# Side-chain swaps in an antibody Fv designed against a molybdopterin synthase subunit

The target is the bacterial molybdopterin synthase sulfur carrier subunit.

Target sequence: MAIVFIPYVLRKYCDNKSIVEINASNLGELIENLKKLYPGTKAHIIEDGAIKPGVAAVVNHTTTTKGLLEKIDQDSEIHFINAVSGGIS

Starting Fv, numbered sequentially along each chain: VH: EVQLVESGGGLVQPGGSLRLSCAASGFNFSDSVIHWVRQAPGKGLEWVASIDADAGVASYADSVKGRFTISADTSKNTAYLQMNSLRAEDTAVYYCARVKAYRLGKNYISEGIFDYWGQGTLVTVSS VL: DIQMTQSPSSLSASVGDRVTITCRASQSIRDRLAWYQQKPGKAPKLLIYSASILQSGVPSRFSGSRSGTDFTLTISSLQPEDFATYYCQQYLKEPFTFGQGTKVEIK

Backbone model:
């Protein structure tokens, strides 16, 4: 199953889990299956049928270029991060 | 230039309280995740707590939940560990550590690897 | 919680020896394994992350490898400064957990 790394701000919707395992063939399906397991999560990721402004989806260390159509397999690793943050460390 | 300096350790009786500080410099504290990791004398390492300094969101090990509170003051570049209801098994050197971050374009991904550690501060809980 | 079983708990070796330390995870952690070195009275130092990637500034005599849930730290030619305690750590999911440590001593 693909692994979703849960950002700190979403932990309260995911029983405080740091990761969640999801079966999906693309990012859109992954987010929908995440919502089914943890209601409230999709609303913080999706707006108007697309990834929210200010959220970046990272699949296997690459920011998505295909949005919700981005392919997911059992080796995939997904992060949802703040896209508008200019911070460095 | 990255530095983390712990302070506030000492001798305290069981049931007592103590507040540890972790003063940070040489990096953007407000974009960082800070962890506390402890080591009992002659023992291994145990993760204690973490805080996302910007979001103010904390996570705790089961052994300290309800007794310890981690916090961050971004204006002072300092993380804190408030330890209440202390027990003999809390006796340890307490380290604060910074999480290693990976750059991805203009964004960062943080994972639970500790690339910089403070020197540690000793907490002794004894009658 | 993911348990990390480290072996041996201690070993004695001479300068120039090849040293191997193993760590087993109780479940899959993918490549999310780090190795730390700790000398007495000092904080741990990150050596390896992602199972096999050397942290900047770490000598090339250190290497890491993975086979499933079994992980190995190798020191190809032990130096005097390498006598220390070594810890593995999983960082796939919280709580982050450490092996019990391997003390490498001078023979």
């Amino acid at each position: 199953m693909a692994i979703v790394f849960i950002p700190y701000v979403l932990r309260k919707y995911c029983d405080n889990k740091s990761i969640v395992e999801i079966n999906a063939s693309n990012l859109g399906e992954l987010i929908e299956n995440l919502k089914k397991l943890y209601p409230g999560t999709k609303a913080h990721i999706i707006e108007d049928g697309a990834i929210k402004p200010g959220v970046a989806a990272v699949v296997n260390h690459t920011t998505t270029t295909k949005g919700l159509l981005e392919k997911i397999d059992q080796d995939s690793e997904i992060h949802f991060i703040n896209a508008v943050s200019g911070g460095i460390s | 230039e990255v530095q983390l300096v712990e302070s506030g350790g000492g001798l305290v009786q069981p049931g007592g309280s103590l507040r540890l500080s972790c003063a940070a410099s040489g990096f953007n504290f407000s974009d960082s995740v800070i962890h506390w990791v402890r080591q009992a004398p002659g023992k291994g390492l145990e993760w204690v707590a973490s805080i996302d300094a910007d979001a103010g969101v904390a996570s705790y090990a089961d052994s300290v939940k309800g007794r310890f509170t981690i916090s961050a003051d971004t204006s002072k570049n300092t993380a804190y560990l408030q330890m209440n209801s202390l027990r003999a098994e809390d006796t340890a050197v307490y380290y604060c550590a910074r999480v290693k971050a990976y750059r991805l374009g203009k964004n960062y991904i943080s994972e639970g690897i500790f690339d910089y550690w403070g020197q540690g501060t000793l907490v002794t809980v004894s009658s | 919680d993911i348990q990390m079983t480290q072996s041996p708990s201690s070993l004695s070796a001479s300068v120039g020896d090849r040293v191997t330390i193993t760590c087993r995870a109780s479940q899959s952690i993918r490549d999310r394994l780090a190795w730390y070195q700790q000398k007495p009275g000092k904080a741990p130092k990150l050596l390896i992350y992602s199972a096999s990637i050397l942290q900047s500034g770490v000598p090339s005599r250190f290497s890491g490898s993975r086979s499933g849930t079994d992980f190995t730290l190798t020191i190809s030619s032990l130096q005097p400064e390498d006598f220390a305690t070594y810890y593995c750590q999983q960082y796939l999911k919280e709580p982050f957990t450490f092996g019990q440590g391997t003390k490498v001593e001078i023979k």

All structures and binding effects here are computed estimates that await experimental confirmation.

## 1. Light L92M

Light L92M is disfavored by the calculation relative to the starting design, which remains the reference. In CDR-L3, leucine rests on a hydrophobic patch formed by target I3, F5 and I19, and methionine reaches the same residues. The mutant even gains contacts elsewhere, with target F5 and V84, so the contacts do not explain the result. Methionine's more flexible chain may cost more to immobilize.

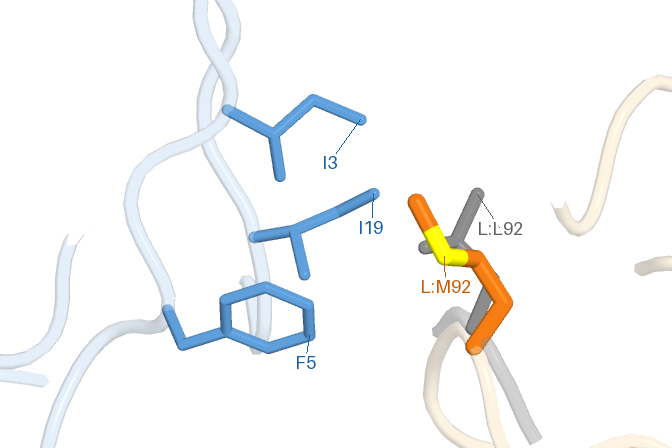
Light L92M beside target I3, F5 and I19, with the old side chain gray, the new one orange and target residues blue. Only one of the repeated predictions is pictured each time, with dashes for its possible hydrogen bonds; the text goes by what most predictions agree on, which may be fewer bonds.

## 2. Light R30I

Light R30I is predicted to be severely damaging. The CDR-L1 arginine hydrogen-bonds to the backbone of target M1, Q74, D75 and S76, lies against I3 and forms a salt bridge with E77. With isoleucine, the Fv cannot be placed reliably on the target. A short nonpolar side chain offers neither charge nor hydrogen-bond donors, which suggests that the swap removes an anchor.

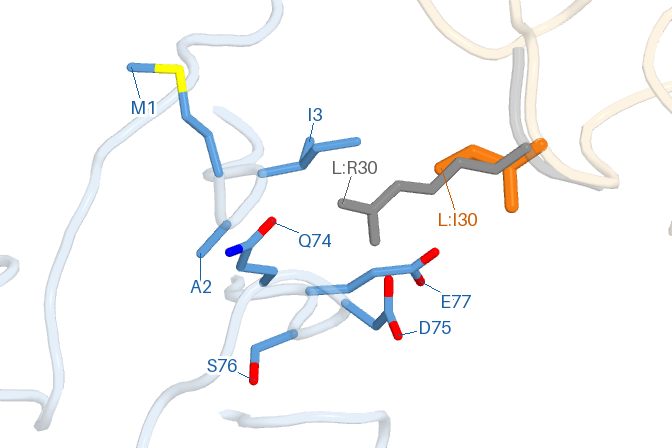
Light R30I with target M1 to I3 and Q74 to E77.

## 3. Light R32H

Light R32H is predicted to be helpful, and this mutant becomes the reference. The CDR-L1 arginine forms a salt bridge with target E77, whereas histidine hydrogen-bonds to E77 and sits against both it and F5. Heavy I109 also gains contact with target H61. A compact polar ring may suit this spot because an acidic and an aromatic residue meet here.

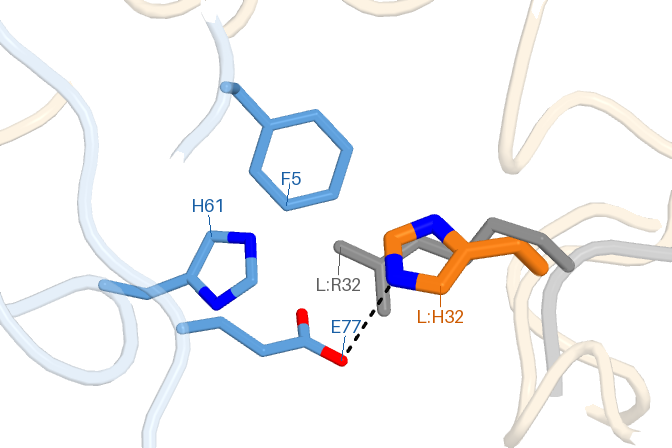
Light R32H with target F5, H61 and E77.

## 4. Heavy L104P / light H32N

The pair heavy L104P / light H32N is predicted to be harmful and is not kept. In CDR-H3, leucine contacts target V58, H61 and T62; proline retains only V58 of these and adds a backbone hydrogen bond to T63. Light N32 still hydrogen-bonds to target E77 but lacks the ring's packing against F5 and E77. Both swaps give up packing, and either could be responsible.

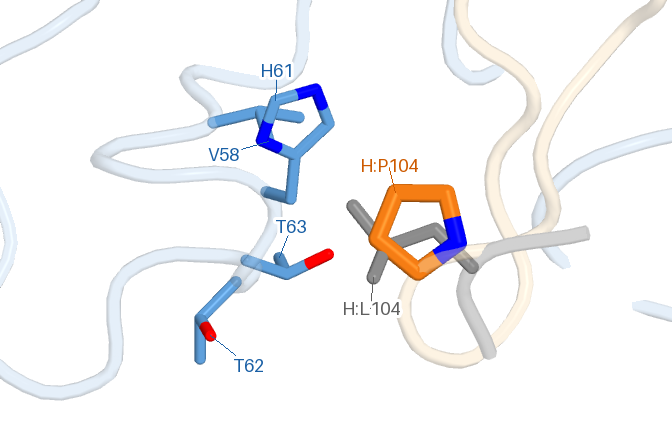
Heavy L104P with target V58, H61, T62 and T63.

## 5. Light E94D

The calculation disfavors light E94D. Aspartate at this CDR-L3 position preserves the salt bridge with target R11 and the backbone hydrogen bond and packing with S18. It loses the hydrogen bond to target Y8, and heavy I109 parts from target H61. Because the charge is unchanged, the shorter reach of aspartate is a plausible cause.

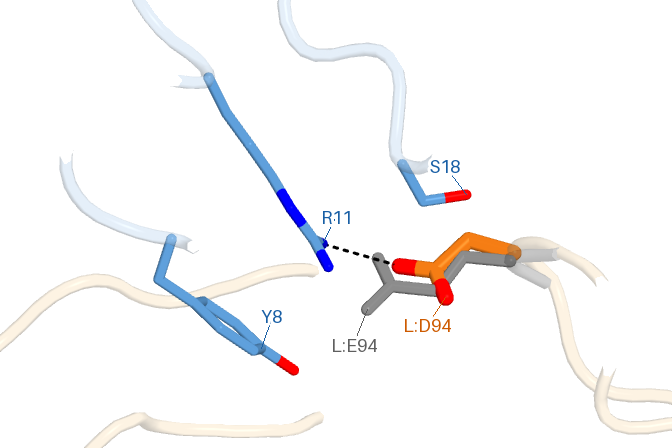
Light E94D with target Y8, R11 and S18.

## 6. Heavy D52I

Heavy D52I is predicted to be very harmful. Both side chains at this CDR-H2 position lie against target Y8, in a helix. Farther off, heavy L104 loses target T62 and heavy I109 loses target H61. These changes do not readily account for so large a penalty, although a branched nonpolar group may fit poorly where a small carboxylate sits.

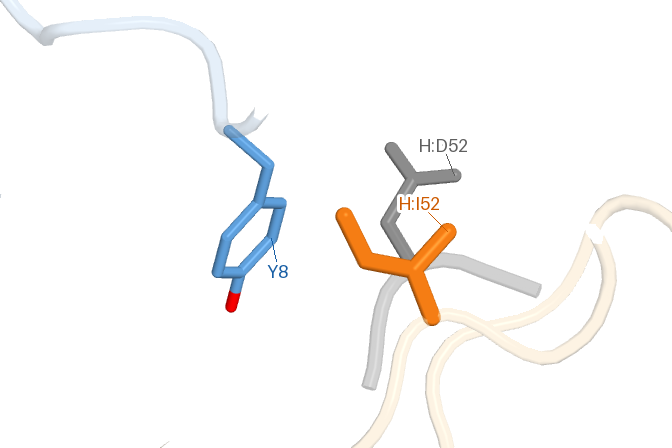
Heavy D52I beside target Y8.

## 7. Heavy Y102F / light L92I

Together, heavy Y102F / light L92I are predicted to be harmless but bring no gain, so the reference stands. Heavy position 102, in CDR-H3, has no persistent target contact with either ring. Light I92 keeps target I3 and F5 while losing I19, and heavy L104 loses target T62. Somewhat reduced coverage of the hydrophobic patch appears acceptable in this combination.

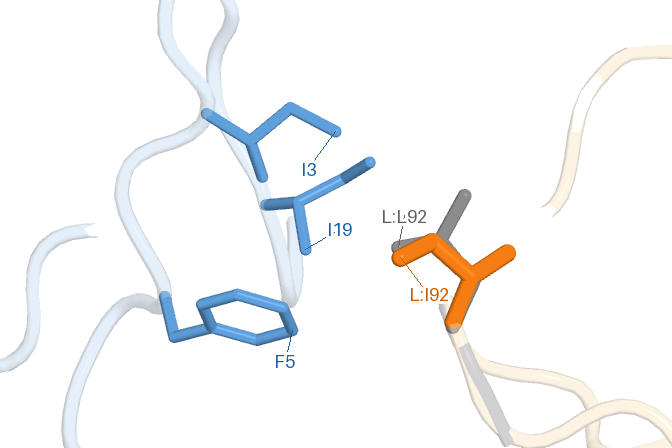
Light L92I with target I3, F5 and I19.

## 8. Heavy V33K / light L92R

Heavy V33K / light L92R is strongly disfavored by the calculation, which finds no dependable bound arrangement. In the reference, heavy V33 of CDR-H1 meets target Y8, and light L92 covers target I3, F5 and I19. Each swap puts a long, positively charged side chain at a nonpolar contact. Burying such charges is probably costly, but their separate effects are unresolved.

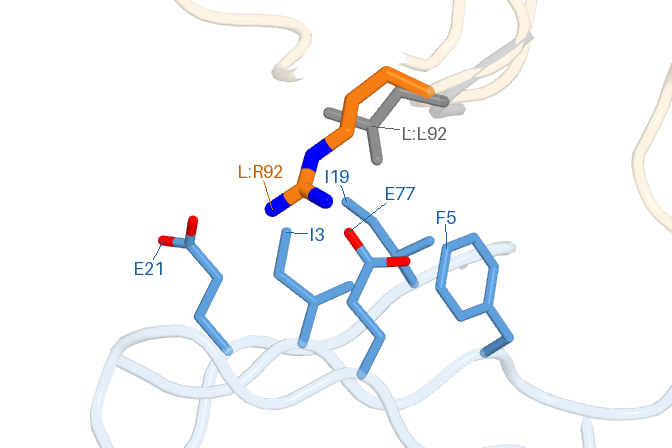
Light L92R overlaid on the reference pose, with target I3, F5, I19, E21 and E77.

## 9. Heavy S50Y

Heavy S50Y is predicted to be highly damaging. The CDR-H2 serine hydrogen-bonds to target Y8, while tyrosine loses that bond and only grazes target R11. A new contact between heavy I109 and target I81 does not compensate. The likely difficulty is that the large ring cannot fit the space serine occupies beside Y8.

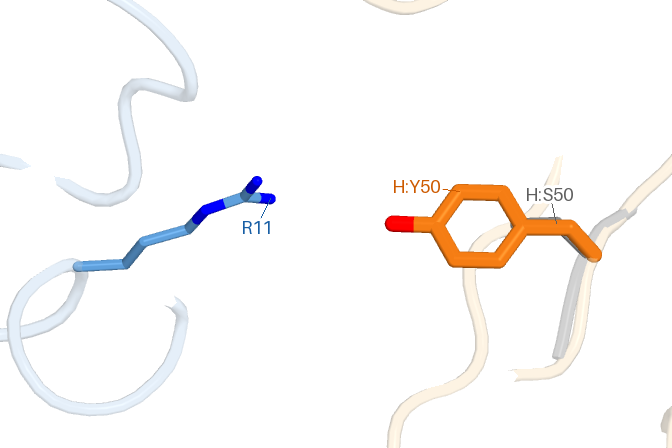
Heavy S50Y near target R11, with the reference Fv overlaid on the mutant's pose.

## 10. Light K93F

The calculation strongly disfavors light K93F. Lysine and phenylalanine both contact target I19 from CDR-L3, but neighboring light E94 loses its backbone hydrogen bond to target S18. Heavy L104 and I109 also lose target T62 and H61, respectively. The rigid ring may displace the loop, outweighing any benefit of greater hydrophobicity next to I19.

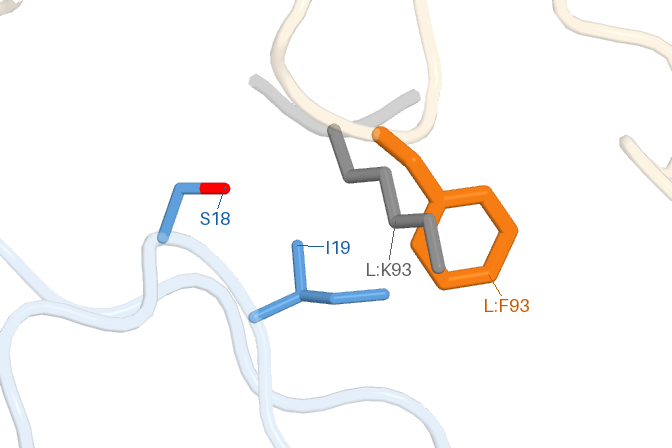
Light K93F with target S18 and I19.

## 11. Heavy V33D

Heavy V33D is predicted to be tolerated, roughly matching the reference without replacing it. Valine sits against target Y8, whereas aspartate only brushes it, and heavy L104 loses target T62. Close nonpolar contact from this CDR-H1 position therefore seems dispensable, and a small charged residue can be accommodated.

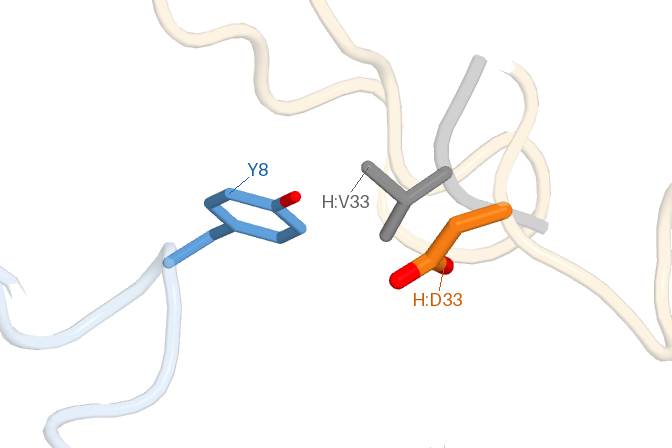
Heavy V33D beside target Y8.

## 12. Heavy S50V / light L92I

The mutant heavy S50V / light L92I is predicted to be neutral and is not carried forward. Valine exchanges serine's hydrogen bond to target Y8 for packing against that residue. Light I92 again holds target I3 and F5 without I19, and heavy L104 again loses target T62. Considered alongside heavy S50Y, this suggests that small size matters more at position 50 than the hydrogen bond.

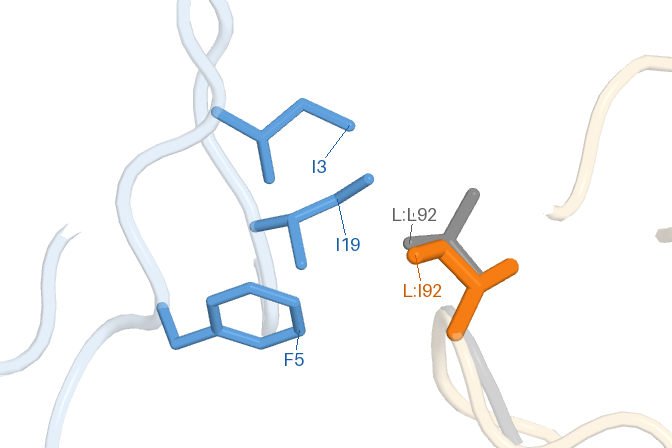
Light L92I beside target I3, F5 and I19.

## 13. Heavy V33I/A55V

Heavy V33I/A55V is predicted to be advantageous, and both swaps join light R32H in the reference. Isoleucine maintains the contact with target Y8. In CDR-H2, alanine scarcely reaches target V9, while valine settles against it. Fuller nonpolar coverage of the helix plausibly explains the gain, though neither swap is tested alone. Heavy L104 loses target T62 here too, so that contact appears unnecessary.

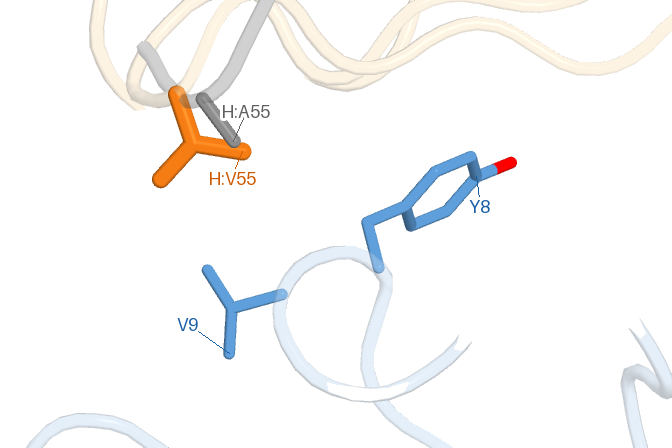
Heavy A55V with target Y8 and V9.

## 14. Heavy D54S/N107G

Heavy D54S/N107G is favored by the calculation and becomes the reference. In CDR-H2, aspartate makes a marginal contact with target N82, and serine has no lasting contact. In CDR-H3, asparagine lies against target I81 and hydrogen-bonds to the V84 backbone, whereas glycine only skims I81, N82 and V84. These diminished contacts do not explain the improvement. Glycine may relax the loop, or removing the charge at heavy position 54 may help.

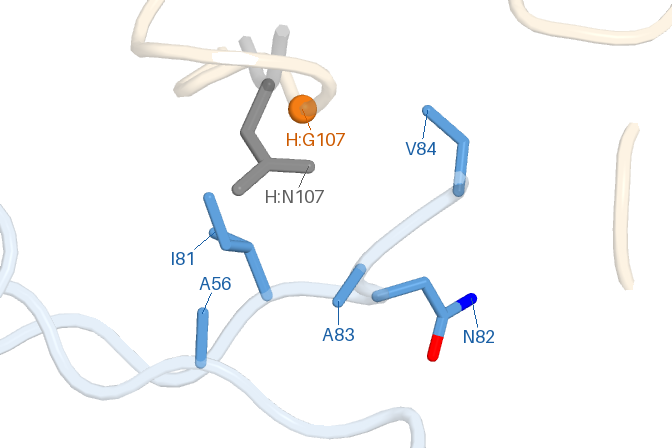
Heavy N107G with target A56 and I81 to V84.

## 15. Heavy V55T / light H32Y

Heavy V55T / light H32Y is predicted to be very damaging and is set aside. Threonine still contacts target V9, and tyrosine reproduces histidine's packing with target F5 and E77 and its hydrogen bond to E77. Heavy I109 loses target H61, but the contacts otherwise reveal little. A hydroxyl beside nonpolar V9, crowding by the larger ring, or both could underlie the penalty.

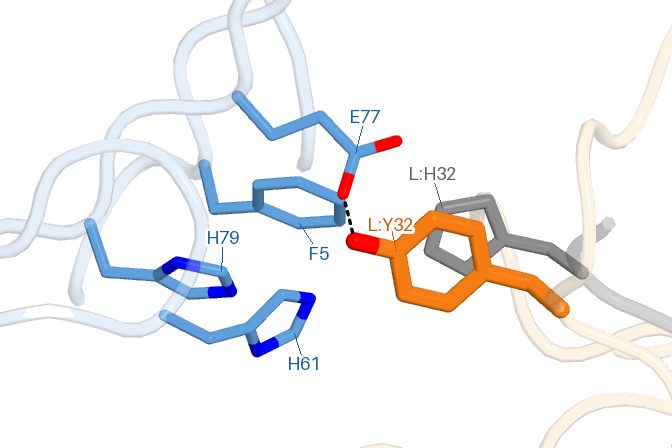
Light H32Y with target F5, H61, E77 and H79.

## Final design and target preferences

The best design overall is mutant 14, which carries heavy V33I/D54S/A55V/N107G and light R32H. The calculation strongly favors it over the starting Fv and models its interface with confidence.

Final sequence: VH: EVQLVESGGGLVQPGGSLRLSCAASGFNFSDSIIHWVRQAPGKGLEWVASIDASVGVASYADSVKGRFTISADTSKNTAYLQMNSLRAEDTAVYYCARVKAYRLGKGYISEGIFDYWGQGTLVTVSS VL: DIQMTQSPSSLSASVGDRVTITCRASQSIRDHLAWYQQKPGKAPKLLIYSASILQSGVPSRFSGSRSGTDFTLTISSLQPEDFATYYCQQYLKEPFTFGQGTKVEIK

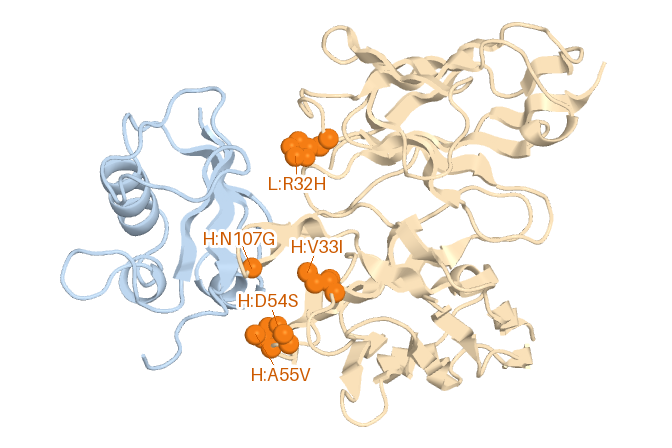
The final complex, with the target pale blue, the Fv pale orange and side chains that differ from the start as orange spheres.

Around target E77, the predictions favor arginine at light 30, which supplies a salt bridge and hydrogen bonds to the target backbone, and histidine at light 32, which also reaches target F5. The patch of target I3, F5 and I19 suits a branched aliphatic residue at light 92: leucine is retained, and isoleucine is tolerated in the pairs tested. Next along that loop, the calculation prefers lysine at light 93 and the reach of glutamate at light 94, facing target R11.

At the helix bearing target Y8 and V9, the predictions favor a small residue at heavy 50, aspartate at heavy 52, and the modestly sized hydrophobic pair heavy I33 and V55. In CDR-H3, nonpolar heavy L104 and I109 cover target V58 and H61, although neither is swapped alone. Glycine at heavy 107 is favored together with serine at heavy 54.

The predictions argue against isoleucine in place of charged light R30 or heavy D52, bulky aromatic rings at heavy 50 or light 93, methionine at light 92 and a shorter acid at light 94. They also disfavor, as pairs, positive charges at heavy 33 and light 92, heavy L104P / light H32N, and heavy V55T / light H32Y.